User: My target is an archaeal nucleotide diphosphatase: MKEVYFVTGNRDKYSEVNEIMGEKMNHVDLNLTEIQSGDIYEITKDKVKRAYEILGRPVVVEDIGFYLECLNKFPGPLIKFFISSIGIDGIYELVKNYKEKTAIVRCVVCYFDGNELHFFTGDVRGKIISPKGKENFGFDPIFQPDGKKKTLSQMGKEKHNVSHRGIAWRKFKDFLEKN

My starting design is a 76-residue minibinder: NKLEELKKAYKKLEKAFKRFMRYAKTEEEVEKGYKYFEKIYLKVIELSKGVSKEIREKARELFEKVIKKTNKKLYQ

In silico complex, binder last:
């Protein structure tokens, strides 16, 4: 693999990405603060540029957005705060009161080599259902992708074939292999 | 004066680097040593802006070695 540093302080995120990439990525925790914005691309761009400024080496970062139709696309990039505030059980209890159960989950991967920014996006449409599954990573237990009978949590490692993270990181992997 | 301040910070970084590479052996020592080194490193990077690309790149080379040792110990 080319010399690229995955900049993250989240061990679970690092573990999933390694599974998707099929190898251990070079890793560094820079404890970067994130700007607050409704635009996930602004957040990811700022993070990757600050990471590159510190390292002076090719870097890649990831951000996640969680968009509830019933709440007019809230929380978007603020999903971590939403979960920390009311939990995934709380999110399900809120959403079940609406007819509209649709969510879109988005993974944005941004690579910067010092010359050009490259974005790789994975979007998955699905519905919020009651929590199911043994893995307790993020919102996976309450998100059922369209066309599937299971939540991401119920799929185990097979979720990488359909998840927002799987889609975005495979696009990045294909990009690295061609460039 | 800015160059003198940068040079002092870089010397502190070199001492932290040598101590880390020689003495940090357990996971706890590596984790603590990494955090200490990173703190000084970030100061050096900030002070180097508009002052010395040479010192900035030397600092980055030290950080790469610290990162490699840290990853080998903590994230095999």
């Amino acid at each position: 693999m080319k010399e690229v540093y995955f900049v993250t302080g989240n061990r679970d995120k690092y573990s999933e990405v390694n599974e998707i990439m099929g190898e251990k990525m070079n890793h560094v925790d820079l404890n970067l603060t994130e700007i607050q914005s409704g635009d996930i691309y602004e957040i990811t761009k700022d993070k990757v540029k600050r990471a590159y400024e510190i390292l002076g080496r090719p870097v890649v970062v990831e951000d996640i957005g969680f968009y509830l139709e019933c709440l007019n696309k809230f929380p978007g990039p603020l999903i971590k705060f939403f979960i920390s505030s009311i939990g995934i059980d709380g999110i399900y209890e809120l959403v079940k009161n609406y007819k509209e159960k649709t969510a879109i989950v988005r993974c944005v991967v941004c690579y910067f080599d010092g010359n050009e920014l490259h974005f790789f996006t994975g979007d998955v449409r699905g519905k919020i259902i009651s929590p199911k599954g043994k893995e307790n990573f993020g919102f996976d237990p309450i998100f059922q992708p369209d066309g599937k009978k299971k939540t991401l949590s119920q799929m185990g490692k097979e979720k990488h074939n359909v998840s927002h993270r799987g889609i975005a990181w495979r696009k990045f992997k294909d990009f690295l292999e061609k460039n | 004066n800015k160059l003198e301040e940068l040079k002092k910070a870089y010397k502190k970084l070199e001492k932290a680097f040598k101590r880390f590479m020689r003495y940090a052996k357990t996971e706890e020592e590596v984790e603590k040593g990494y955090k200490y080194f990173e703190k000084i490193y970030l100061k050096v990077i900030e002070l180097s802006k508009g002052v010395s690309k040479e010192i900035r790149e030397k600092a980055r080379e030290l950080f790469e070695k610290v990162i490699k040792k840290t990853n080998k110990k903590l994230y095999q």

Where do they meet?

Model: The binder's second and third helices and its tail cover two target stretches, K24 to L30 and E53 to R57. These offer hydrophobic side chains (V28, L30, I54, L55), charges (D29, E53, R57) and exposed backbone. All structures and outcomes here are computed, not measured. Each mutant is compared with the incumbent, the best design so far.

User: Does L42F/R60K/Q76E make this a better binder?

Model: No, a far worse one is predicted, with no reliable placement. Originally, binder L42 rests against target I54, while R60 and Q76 hydrogen-bond to the target at E53 and K24. Phenylalanine may crowd I54, or lysine may miss arginine's bond.

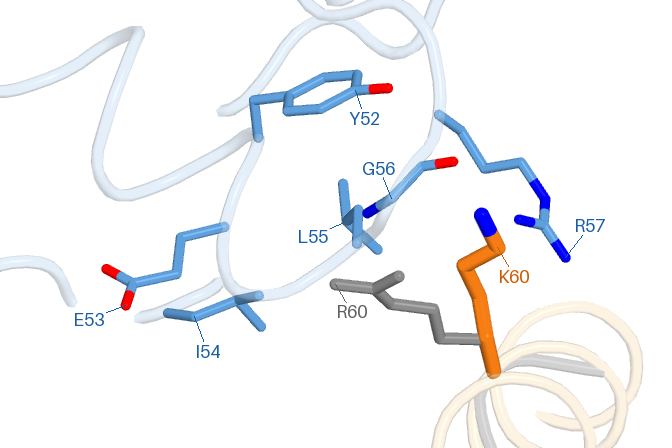
R60K overlaid on the incumbent's pose, with the old side chain gray, the new one orange and target Y52 to R57 blue. The close-ups each come from a single predicted structure, whose polar contacts are dashed; the text goes by what most predictions agree on, which may be fewer bonds.

User: Would E38D/K49L improve it?

Model: Probably not; it looks far worse, and no dependable pose emerges. Binder E38 only grazes the target, but loop residue K49 forms a salt bridge with target E53. Leucine cannot, which may contribute.

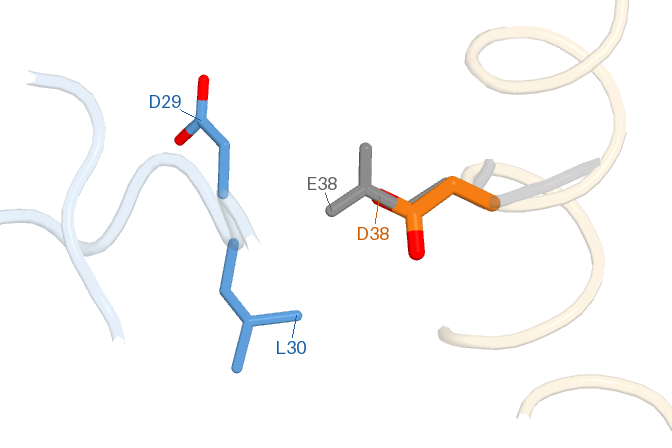
E38D overlaid on the incumbent's pose, beside target D29 and L30.

User: Verdict on L42P/E61R/F63I?

Model: Strongly detrimental, by prediction, leaving the pose uncertain. Proline probably disrupts helix 2 where it meets target I54, and isoleucine may not match F63's reach toward target L30 and L55. Binder E61 was only marginally involved.

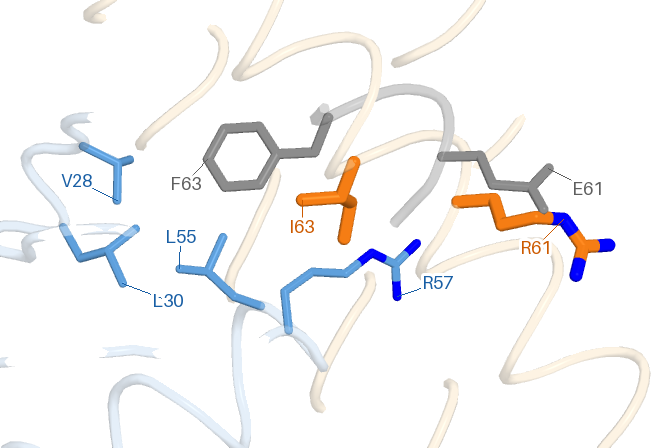
F63I and E61R overlaid on the incumbent's pose, near target V28, L30, L55 and R57.

User: My colleague thinks K2R/R60Q binds more poorly than the incumbent. Is that true?

Model: No, it is predicted to bind more strongly, and becomes the incumbent. Position 2, in helix 1, makes no lasting contact either way. Q60 keeps the bond to target E53's backbone and the packing against L55, but leaves G56. Binder E64 and Y75 gain hydrogen bonds to target Y5 and H27, while E57 loses its bridge to target R57 and Y75 leaves target R11. This mixed exchange doesn't clearly explain the gain.

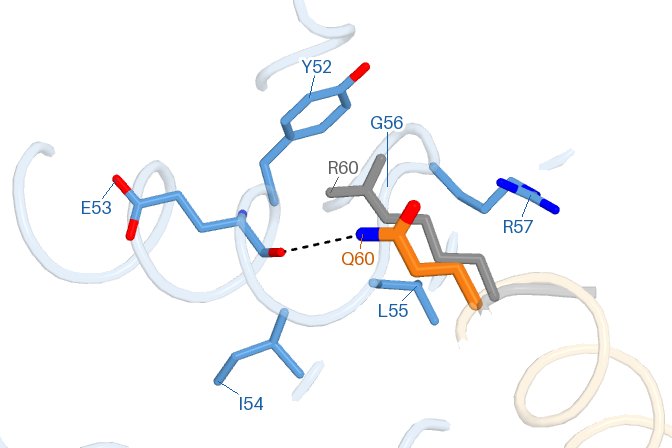
R60Q beside target Y52 to R57.

User: Does E38K/E61K make a better binder?

Model: No, a worse one, computationally. K38 gains a salt bridge and a backbone bond with target D29, while position 61 still only brushes target R57. However, Q60 loses its bond to target E53, and Y34 and N71 lose packing against target D29 and H27. Those losses may outweigh the new charge pair.

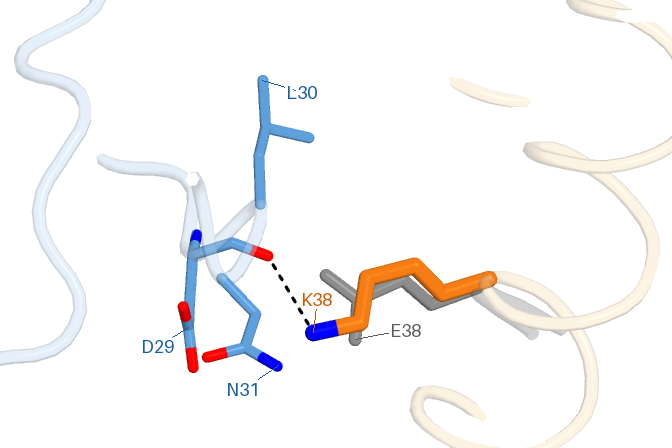
E38K beside target D29, L30 and N31.

User: Would E38R/Y41H/Q60R help?

Model: Probably, yes; the prediction improves, and all three edits carry forward. From helix 2, R38 pairs with target D29, bonds to its backbone and lies against L30, plausibly suiting this acidic spot better than glutamate. H41 preserves tyrosine's bond to target I54's backbone, and R60 regains target G56. Binder I45 and F63 now also touch I54, and E57's bridge returns, although Y34, F63 and Y75 shed other contacts. No single edit can claim the credit.

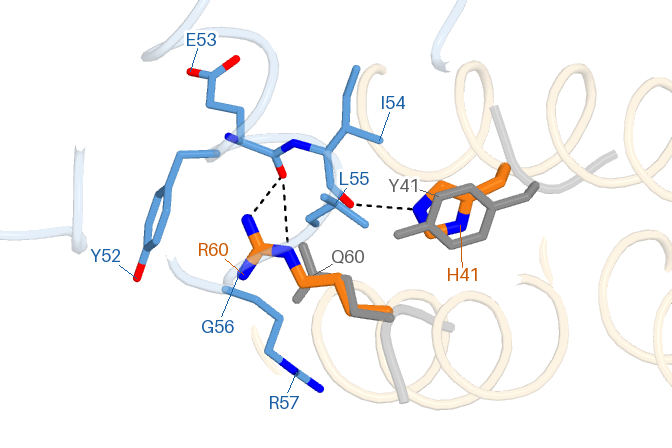
Q60R and Y41H beside target Y52 to R57.

User: Verdict on R56K/E64I/Q76N?

Model: Predicted to be severely detrimental. In helix 3, K56 gains a bridge to target E53, and I64 trades polar bonds for packing against target Y5 and R57. Position 76 remains peripheral. Meanwhile, binder K49 loses its E53 bridge, H41 its bond to target I54, and I45 its packing there, suggesting that helix 2 loosens.

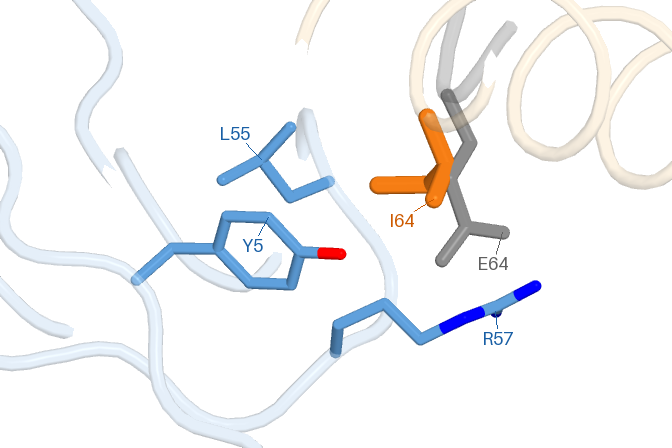
E64I among target Y5, L55 and R57.

User: Is my colleague correct that K49R/E64I weakens binding?

Model: No, modelled binding is stronger, making this the incumbent. R49 keeps the bridge to target E53, though not lysine's packing. E64 bonded to target Y5 and R57 but sat near the negative target E3. Isoleucine packs against Y5 and R57 without that repulsion, which may help. Since the previous mutant also carried E64I, the accompanying edits evidently matter.

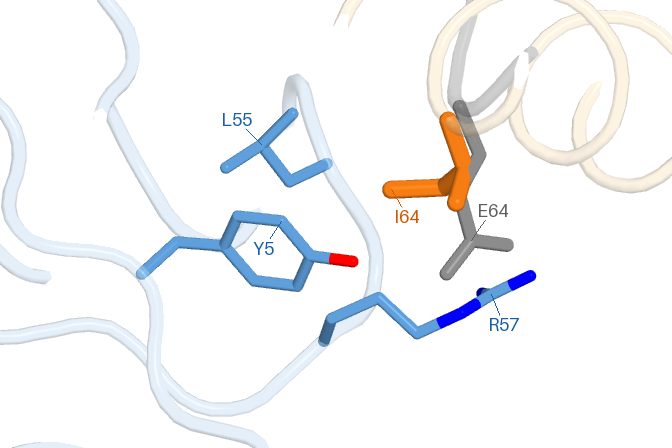
E64I with target Y5, L55 and R57.

User: Does R38E/R49K/R56K improve the binder?

Model: No, it is predicted to be worse. E38 still touches target L30 but loses both bonds to D29, whose charge it now shares. Binder K56 and R60 form bridges to target E53 as position 49 gives up its own, apparently without making up the loss.

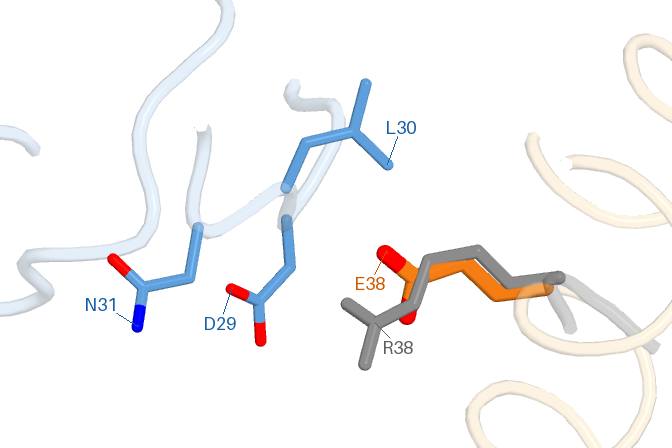
R38E beside target D29, L30 and N31.

User: Would Y34K/L42Y make it better?

Model: Probably not; it looks much worse, with no trustworthy docking. In the incumbent's helix 2, Y34 bonds to target D29's backbone and L42 meets target I54. Both mutants with an aromatic at 42 fare badly, hinting at limited room, though neither isolates that edit.

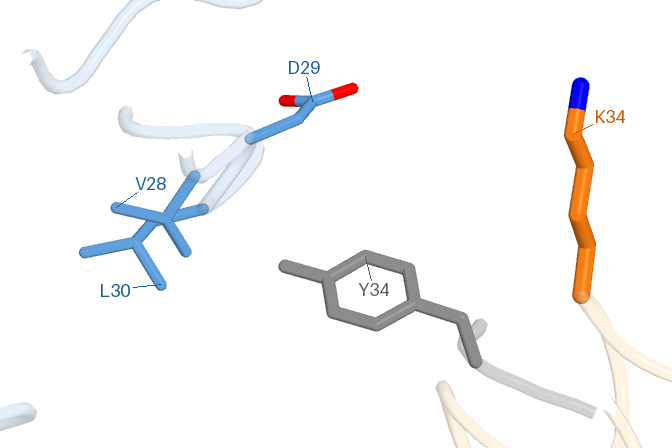
Y34K overlaid on the incumbent's pose, near target V28, D29 and L30.

User: Verdict on E61M/F63H?

Model: Highly detrimental in the prediction, which cannot place the binder securely. Binder E61 hardly reaches the target, whereas F63 nestles among target L30, I54 and L55. Polar histidine probably suits that hydrophobic patch poorly.

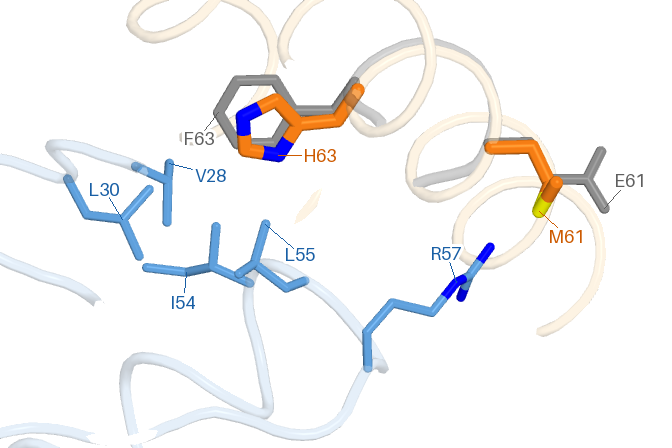
F63H and E61M overlaid on the incumbent's pose, near target V28, L30, I54, L55 and R57.

User: My colleague expects poorer binding from R38F/I45W. Your opinion?

Model: The prediction agrees: far poorer, with no convincing pose. Phenylalanine cannot reproduce R38's polar bonds to target D29, and tryptophan may be too bulky where I45 fits against target E53 and I54.

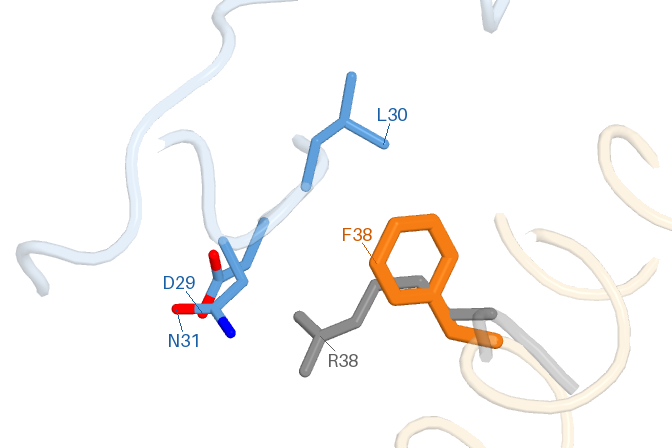
R38F beside target D29, L30 and N31.

User: Does R60M/Y75L make a better binder?

Model: No, a far worse one is expected. M60 still lies against target L55 and G56 but loses the bond to E53's backbone. In the tail, L75 keeps target Y14 and H27 but loses R11 and the backbone bond to K24. Binder E57's bridge also disappears. The remaining packing seems insufficient.

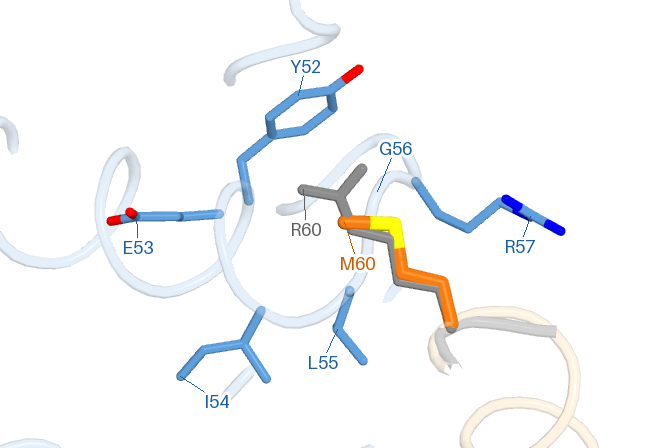
R60M beside target Y52 to R57.

User: Would R38S/Y75G be an improvement?

Model: Probably not; it looks far worse. Short S38 loses arginine's hold on target D29 and L30. G75 keeps the backbone bond to target K24 but has no ring to lay against R11, Y14 and H27. Binder I67 and N71 also lose packing, so the cost may be spread widely.

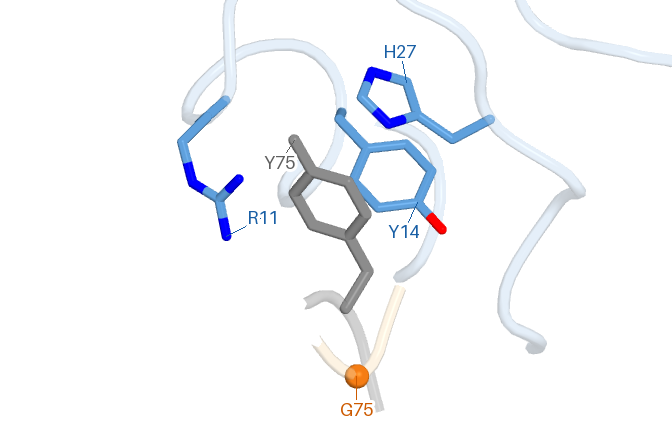
Y75G beside target R11, Y14 and H27.

User: Verdict on R38E/I45E?

Model: Very detrimental, as modelled, and the binder adopts a different pose, with E38 skimming target Q36 and E45 against target F81. The former pose would put these acids near target D29 and E53, so repulsion may drive the move.

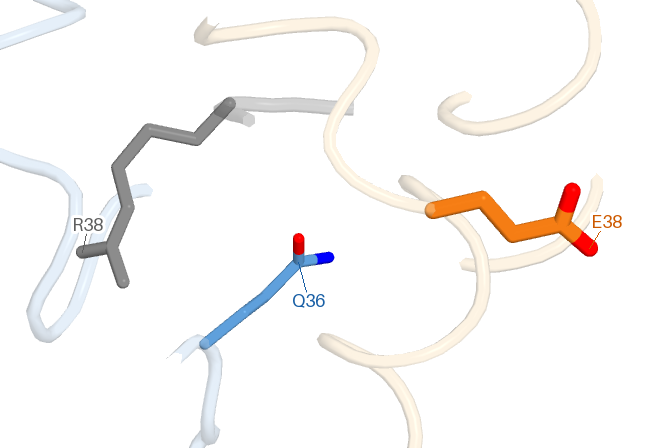
R38E near target Q36, with the old binder overlaid on the new pose.

User: Does R38F/E57K bind more poorly, as my colleague suspects?

Model: Yes, predicted binding is much weaker, and the pose is unresolved. Binder R38 and E57 formed salt bridges with target D29 and R57. These edits remove both pairings, and K57 may also repel the target's arginine.

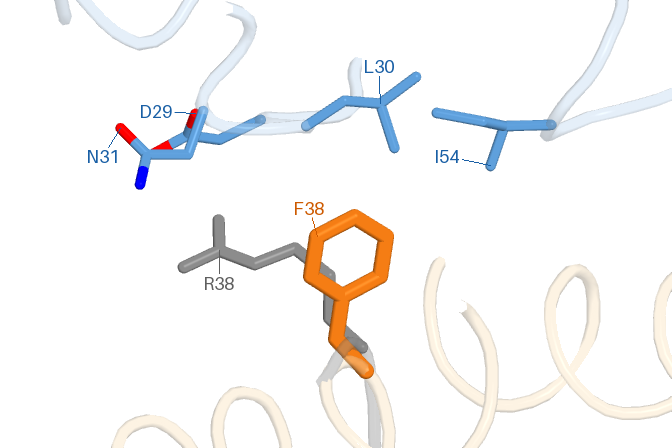
R38F with target D29, L30, N31 and I54.

User: Does R38E/E61P/I67A improve on the incumbent?

Model: No, it is computed to be far worse, without a credible pose. Glutamate would face acidic target D29, proline may kink helix 3, and alanine probably cannot fill I67's place against target Y5 and V28.

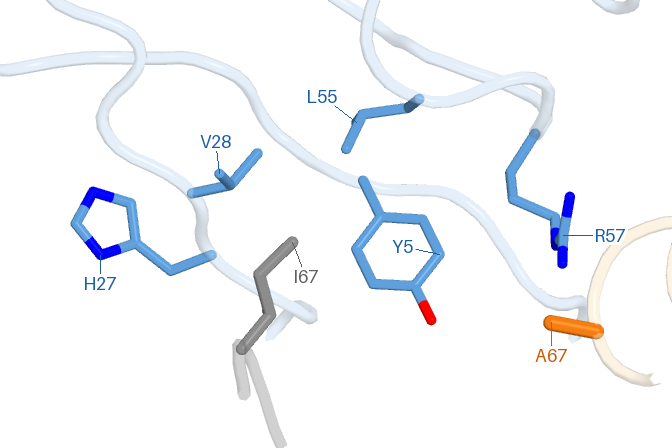
I67A overlaid on the incumbent's pose, near target Y5, H27, V28, L55 and R57.

User: Which design comes out best?

Model: The one carrying K2R/E38R/Y41H/K49R/E64I: NRLEELKKAYKKLEKAFKRFMRYAKTEEEVEKGYKYFRKIHLKVIELSRGVSKEIREKARELFIKVIKKTNKKLYQ

It is predicted to bind far better than the start, with a confidently modelled interface.

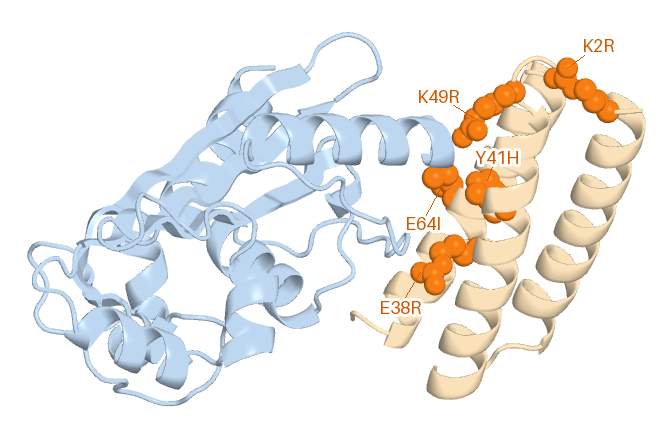
The final complex, with the target pale blue, the binder pale orange and side chains that differ from the start as orange spheres.

User: What does this target want from a binder?

Model: The predictions favor a hydrophobic center: aliphatic L42 and I45 against target I54, aromatic F63 across target L30, I54 and L55, and aliphatic I64 and I67 against target Y5. In the tail, they favor Y75's ring against target R11, Y14 and H27.

Around that center, they favor complementary charges, with binder R38, R49 and E57 facing target D29, E53 and R57 respectively. Binder Y34, H41, R60 and N71 supply side chains that hydrogen-bond to the target's backbone; tyrosine at 41 and glutamine at 60 also make those bonds.

They disfavor mutants with helix prolines, extra bulk at 42 or 45, smaller or more polar replacements for the packing residues, or charges matching nearby target ones. A new salt bridge does not guarantee a gain when other contacts slip. Because every mutant combines edits, these preferences for individual positions remain inferences.